# Side-chain swaps in a minibinder against NusG

The target was the antitermination protein NusG from a Bacteroidota bacterium.

Target sequence: MKTNILEQNLTNKPIVTSHIEKSEWFVFYVKSRTEFKAEQLLKRDGFISYLPVIKILKQWSDRKKWIEEPLFKSYIFVKVKRYQLYNVLQTPPIVTYVRFAGEPAIIHQRHIDLIKELIINKTKFELSTEIVKVGESIKIKSGPFKGQSGIVKELRGKKKLLISLESINFTLEIEL

Starting binder sequence: MSDFARELFREAEKILRAYARRHGSPDFRVYVFFLVQFLERLIEYSYNPRYPAYAFRRLLESLR

All structures and outcomes described here came from computation, and none was measured in an experiment.

## F33L

The F33L swap, in the binder's second helix, was predicted to bind worse than the starting design, which remained the parent. Phe33 had rested against the target's Tyr75. With leucine, no reliable binding arrangement emerged, perhaps because a smaller, branched side chain made a poorer partner for that ring.

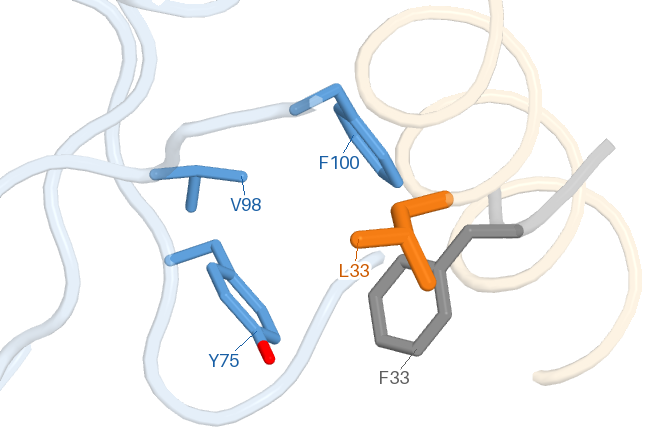
F33L near target Tyr75, Val98 and Phe100, with the old side chain gray, the new one orange and target residues blue. These views use one predicted model apiece and draw its polar contacts as dashes; the text follows the consensus of the predictions, so the two can differ.

## E61H

Replacing Glu61 with histidine in the third helix also gave a variant predicted to bind worse, and it was dropped. The binder's glutamate had only grazed target Ser142, and the variant could not be placed with confidence. So marginal a contact did not explain the result.

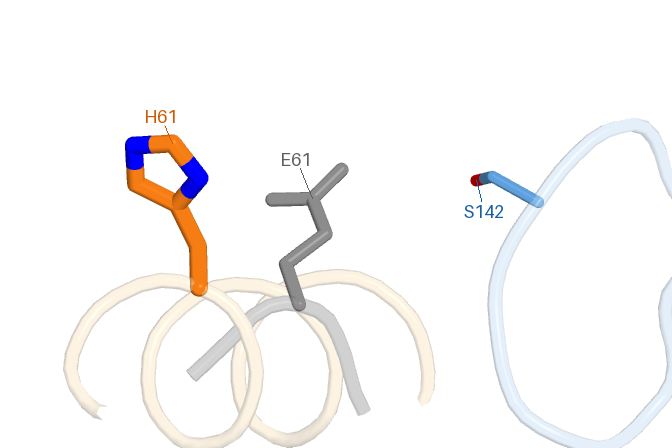
E61H beside target Ser142.

## Y47E

With Y47E, predicted binding was worse, so tyrosine stayed. From the loop between the binder's second and third helices, Tyr47 had leaned on target Glu126 and Leu176. The variant's placement was uncertain, but glutamate would have removed a broad packing surface and could have brought two negative charges together.

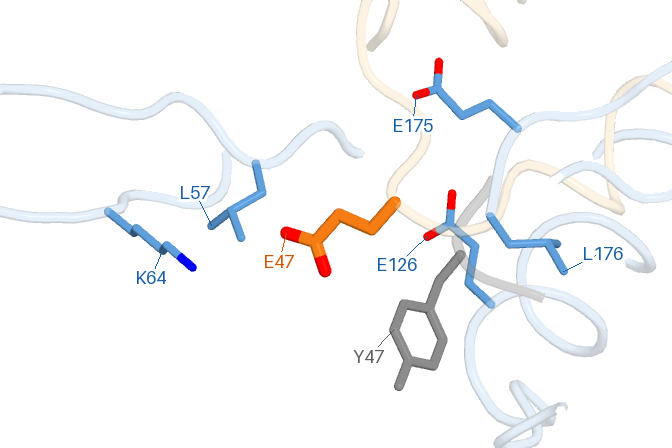
Y47E among target Leu57, Glu126, Glu175 and Leu176.

## F34K

The F34K variant was predicted to bind worse and was set aside. Phe34, in the binder's second helix, had nestled among target Val27, Phe72, Tyr75 and Phe77. Lysine yielded no dependable model of the complex. A likely reason was that this hydrophobic pocket offered little to compensate a charged group for leaving water.

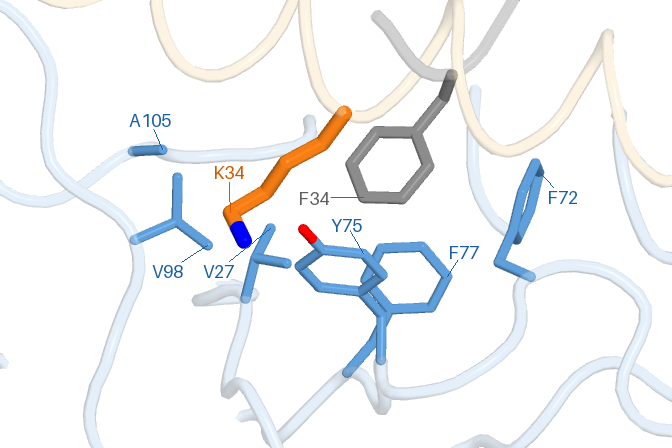
F34K with target Val27, Phe72, Tyr75 and Phe77.

## P26R, D27A, R29K and Y45H

Four swaps in the second helix, P26R, D27A, R29K and Y45H, produced a variant predicted to bind better, and it became the parent. The binder's Arg26 reached target Glu103, whereas proline had made no lasting contact. Ala27 gave up the aspartate's hydrogen bond to target His108, and Lys29 lay against target Phe100 as arginine had. His45 kept the tyrosine's contact with target Ile56, added Ile54, and formed a backbone hydrogen bond with Lys122.

The binder also shifted. Its Phe33 met target Phe100 and its Ser62 gained a backbone hydrogen bond with Arg110, while its Arg50 and Tyr51 stopped packing against Glu130 and Leu118, respectively. No single swap could be credited with the gain.

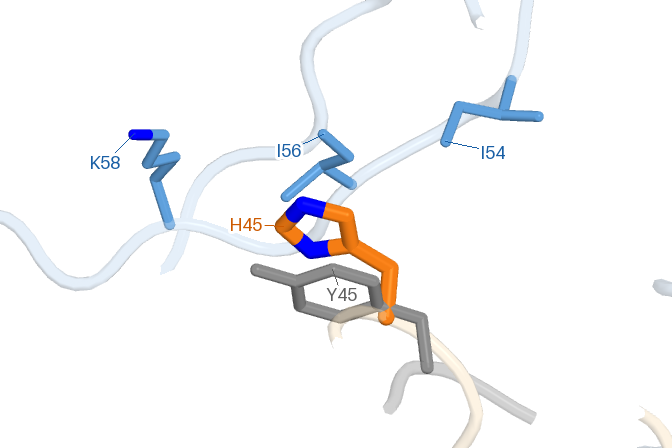
Y45H near target Ile54, Ile56 and Lys58.

## L39F

L39F was predicted to bind far worse than the new parent and was discarded. Leu39, in the second helix, had no regular partner on the target, and the variant had no trustworthy placement. The contacts left the loss unexplained, though a bulkier ring might have disturbed the binder's own packing.

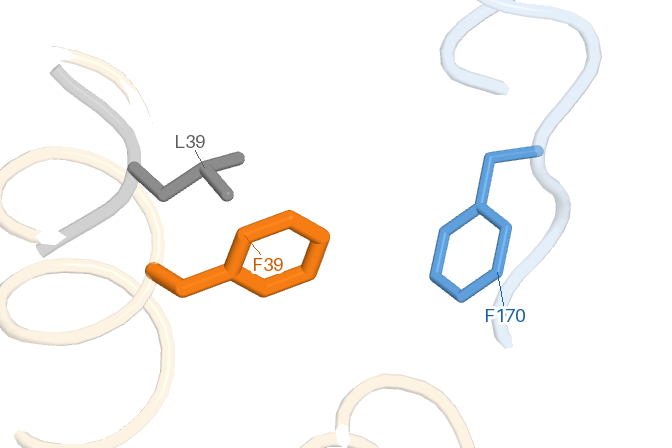
L39F with target Phe170.

## F34S

Serine in place of Phe34 led to far worse predicted binding, and phenylalanine was kept. In this parent the binder's ring touched target Val27, Phe72, Phe77 and Ile107, and without it no convincing complex was found. Serine was small and polar where lysine had been long and charged, so the two results together suggested a need for hydrophobic bulk.

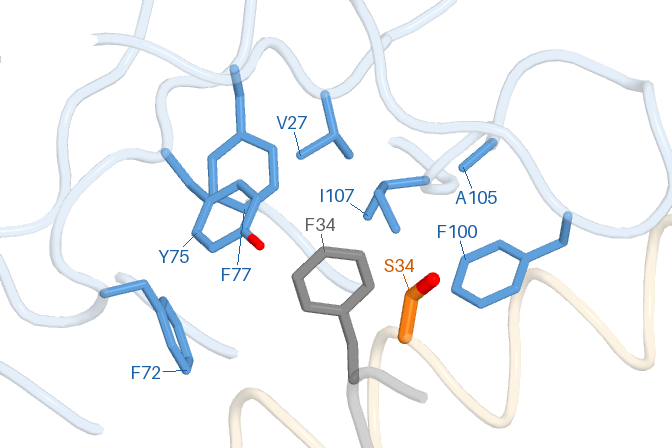
F34S amid target Val27, Phe72, Phe77 and Ile107.

## R41V

The variant carrying R41V was predicted to bind worse and went no further. Arg41, in the binder's second helix, had formed a salt bridge with target Glu69, hydrogen-bonded to the backbone of Pro70 and Leu71, and packed against Leu71. Valine, which left the binder's position unresolved, could supply neither the charge nor the hydrogen bonds. Their loss probably outweighed any relief from removing a positive charge near target Lys73.

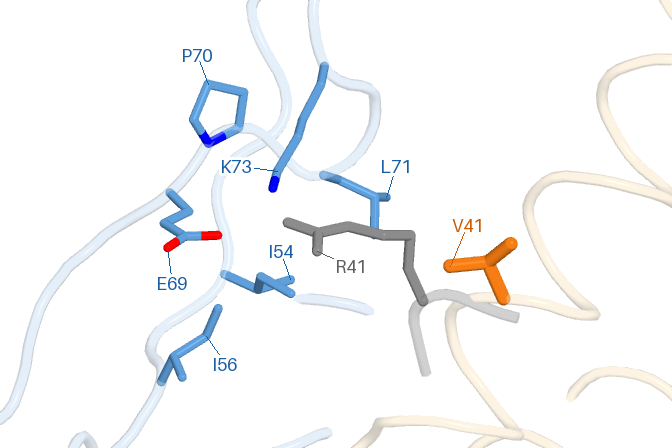
R41V near target Glu69, Pro70, Leu71 and Lys73.

## G24R and Q37K

Together, G24R and Q37K were predicted to bind better, and both passed into the next parent. Loop position 24 made no sustained target contact as either glycine or arginine. In the second helix, Lys37 lay against target Phe72 just as glutamine had.

The differences came elsewhere as the binder moved. Its Ala27, Arg50 and Tyr51 gained packing with target His108, Phe125 and Asn121, respectively. Its Tyr31 lost hydrogen bonds to His111 and the backbone of His108, and its Phe33 left Phe100. The resettling may have helped, but the roles of the two swaps could not be separated.

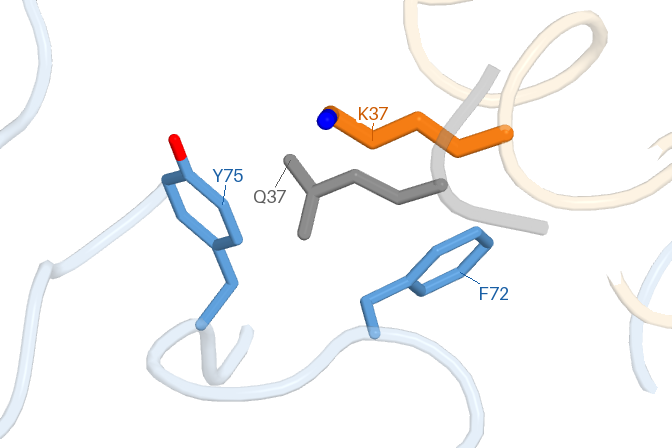
Q37K beside target Phe72 and Tyr75.

## A27R and L59F

Pairing A27R with L59F gave a variant predicted to bind far worse, and neither swap was retained. The binder's Ala27 had sat against target Ile106 and His108, and Leu59, in the third helix, against Leu118. No credible arrangement was obtained. Both swaps enlarged side chains already touching the target, so crowding at either site was plausible.

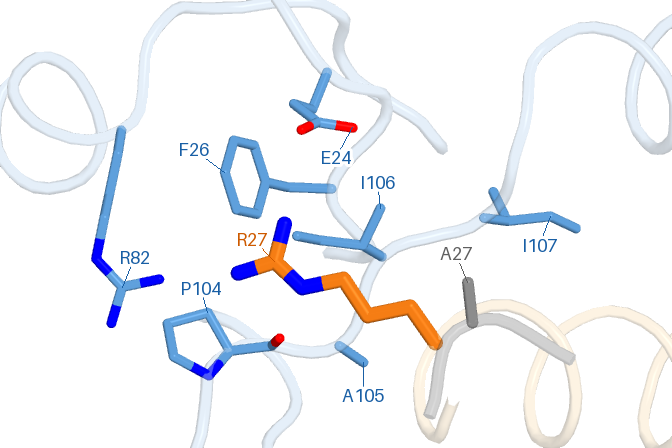
A27R near target Ala105, Ile106 and Ile107.

## F38K and R50H

Predicted binding was also far worse with F38K and R50H, so the parent stood. Phe38, in the binder's second helix, had contacted target Leu71, Phe72 and Leu118, while Arg50, in the third, had lain on Phe125. The variant's placement was unreliable. A charged lysine on that hydrophobic patch was the more obvious suspect, although neither swap was tested alone.

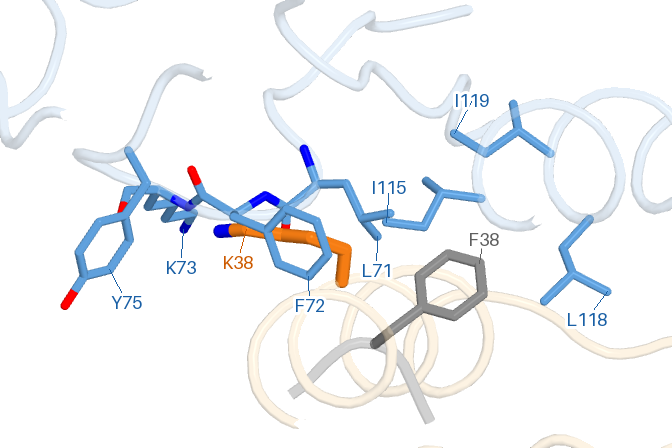
F38K among target Leu71, Phe72, Leu118 and Ile119.

## H23S

A variant with the single swap H23S was predicted to bind far better and took over as parent. Position 23, in the loop between the binder's first two helices, had no persistent target contact before or after. The only gain was a hydrogen bond from binder Arg41 to the backbone of target Pro70, a bond also seen in earlier designs. That hardly accounted for so large a change. Serine may have suited the loop's shape better.

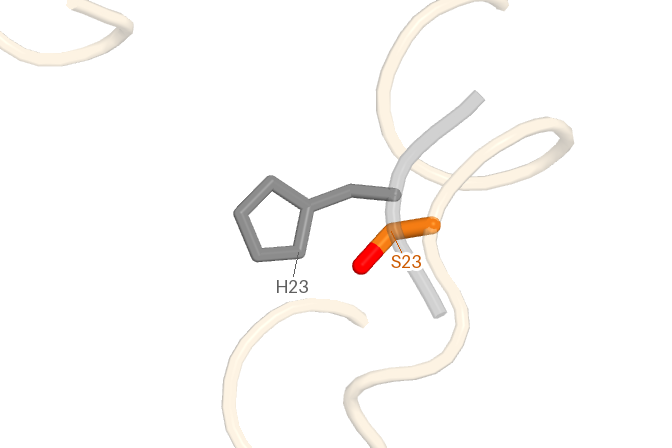
H23S, with no target residue close enough to be drawn.

## K29P

The K29P variant was predicted to bind far worse and was not kept. The binder's proline still touched target Phe100, as lysine had, so no lost partner explained the outcome. Proline lacks the backbone NH that helices use for hydrogen bonding, and it may have distorted the early part of the second helix.

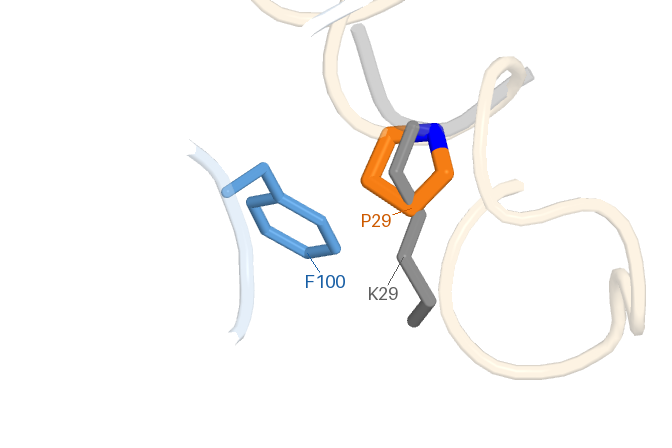
K29P beside target Phe100.

## K29R and R50F

When K29R was combined with R50F, the binder was predicted to bind far worse, and both swaps were dropped. Arg29, the starting residue restored, maintained contact with target Phe100. Binder position 50 changed partners: arginine had lain on target Phe125, whereas phenylalanine joined Phe145, Leu161, Ile163 and Ile174 in a shifted complex. The ring may have favored a competing arrangement, though its effect was not isolated. Finding new hydrophobic neighbors did not guarantee a better design.

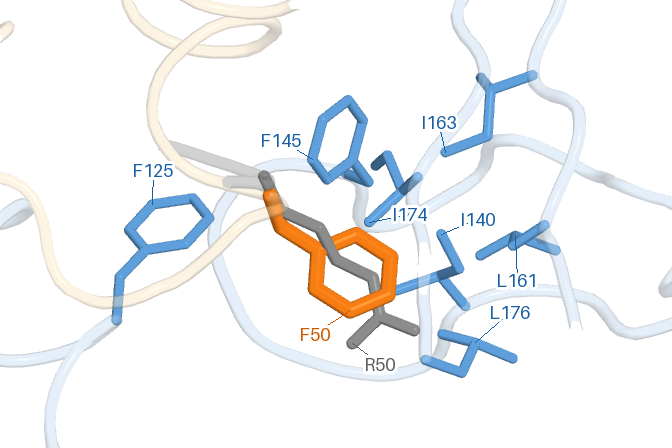
R50F with target Phe125, Phe145, Leu161, Ile163 and Ile174.

## Y51I

Y51I made predicted binding far worse, leaving the parent unchanged. Tyr51, in the binder's third helix, had hydrogen-bonded to the backbone of target Leu118 and packed against Asn121, Lys122 and Phe125. Isoleucine held no consistent contact. As the binder shifted, its His45 lost the backbone hydrogen bond with Lys122, and its Asn48 and Arg50 came away from Phe125. The tyrosine thus appeared to anchor its neighbors as well.

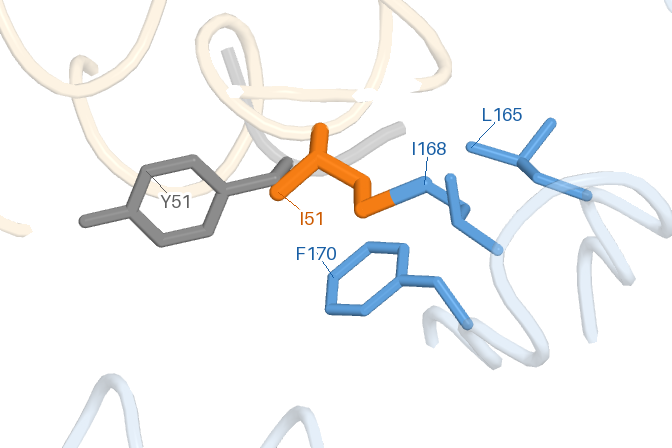
Y51I with target Leu165, Ile168 and Phe170.

## Y31I

The Y31I variant was predicted to bind far worse and was rejected. Tyr31, in the binder's second helix, had packed against target His111. Isoleucine touched both His111 and Ile107, but the binder moved and its Ala27 lost contact with target His108. A branched side chain may have been a poor substitute for a flat ring against histidine.

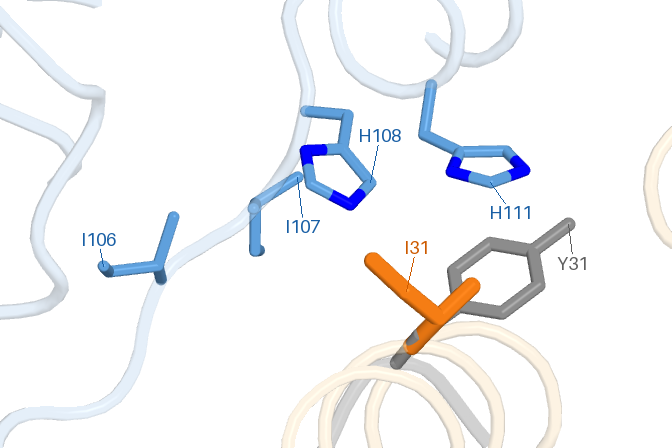
Y31I near target Ile107, His108 and His111.

## Y31F

With phenylalanine at the same position, the Y31F variant was predicted to bind worse, so Tyr31 stayed. The new ring retained target His111 and reached Leu114 and Ile115. In the shifted complex, binder Ser46 gained a hydrogen bond to target Glu126, while binder Phe33 left Tyr75. The milder penalty than with isoleucine suggested that the ring mattered. The hydroxyl seemed useful too, although it made no steady hydrogen bond to the target in this parent.

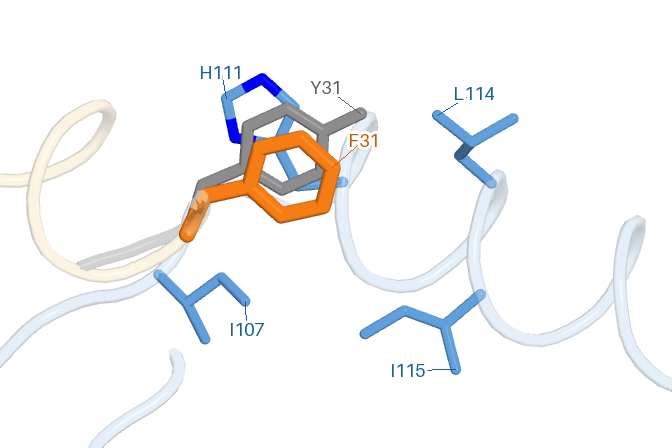
Y31F among target Ile107, His111, Leu114 and Ile115.

## S25D

S25D was predicted to bind better than the parent and was carried forward. Ser25, in the loop just before the binder's second helix, had made no lasting target contact. Aspartate both hydrogen-bonded to target His108 and packed against it, plausibly because its carboxylate made a good acceptor for the histidine. The binder shifted and its Phe33 lost contact with target Tyr75, so that pairing was apparently dispensable here.

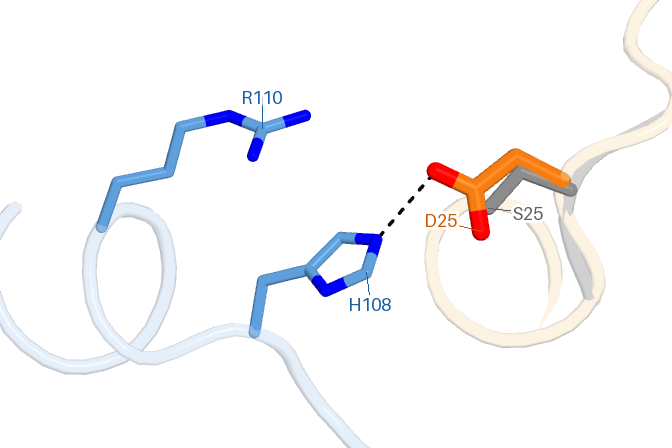
S25D near target His108 and Arg110.

## The final design

The best design overall carried H23S, G24R, S25D, P26R, D27A, R29K, Q37K and Y45H. It was predicted to bind far better than the starting design, with a confidently modelled interface.

Final binder sequence: MSDFARELFREAEKILRAYARRSRDRAFKVYVFFLVKFLERLIEHSYNPRYPAYAFRRLLESLR

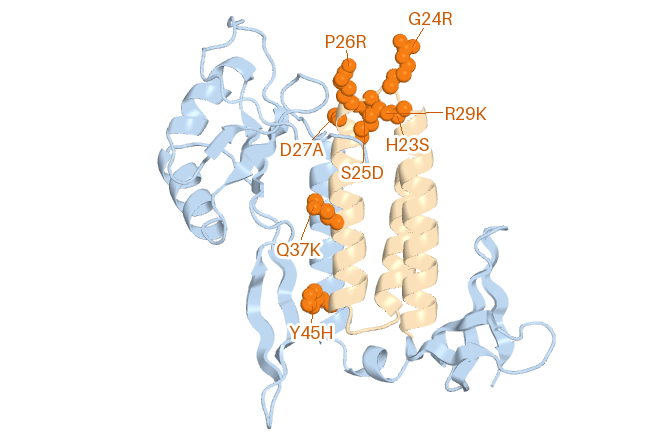
The final complex, with the target pale blue, the binder pale orange and side chains that differ from the start shown as orange spheres.

## What the target wanted from a binder

The predictions favored an interface carried by the binder's second and third helices and their adjoining loops. The first helix's initial contacts around target Phe145 and Phe170 were absent from the final model.

At the center, the models favored hydrophobic bulk: binder Phe34 in the pocket formed by target Val27, Phe72, Tyr75, Phe77 and Ile107, and probably Phe38 against Leu71, Phe72, Leu118 and Ile119. Tyrosine was preferred at binder position 31 against target His111, at 47 near Glu126, and at 51, where it combined packing with a hydrogen bond to the backbone of Leu118. Phenylalanine fared better than leucine at 33, despite lacking a steady final contact.

Around these rings, the predictions favored well-matched polar groups, notably binder Arg41 for target Glu69 and the adjacent backbone, and binder Asp25 for target His108. Serine was strongly preferred to histidine at 23, away from the interface.

The swaps to avoid, by these predictions, were charged or small polar residues at 34, glutamate at 47, valine at 41, proline at 29 and isoleucine in place of Tyr31 or Tyr51. Phenylalanine at 39 and histidine at 61 were also disfavored, for unclear reasons. Larger residues at 27 and 59, lysine at 38 and replacements for Arg50 deserved caution, though each had been tested only alongside another swap.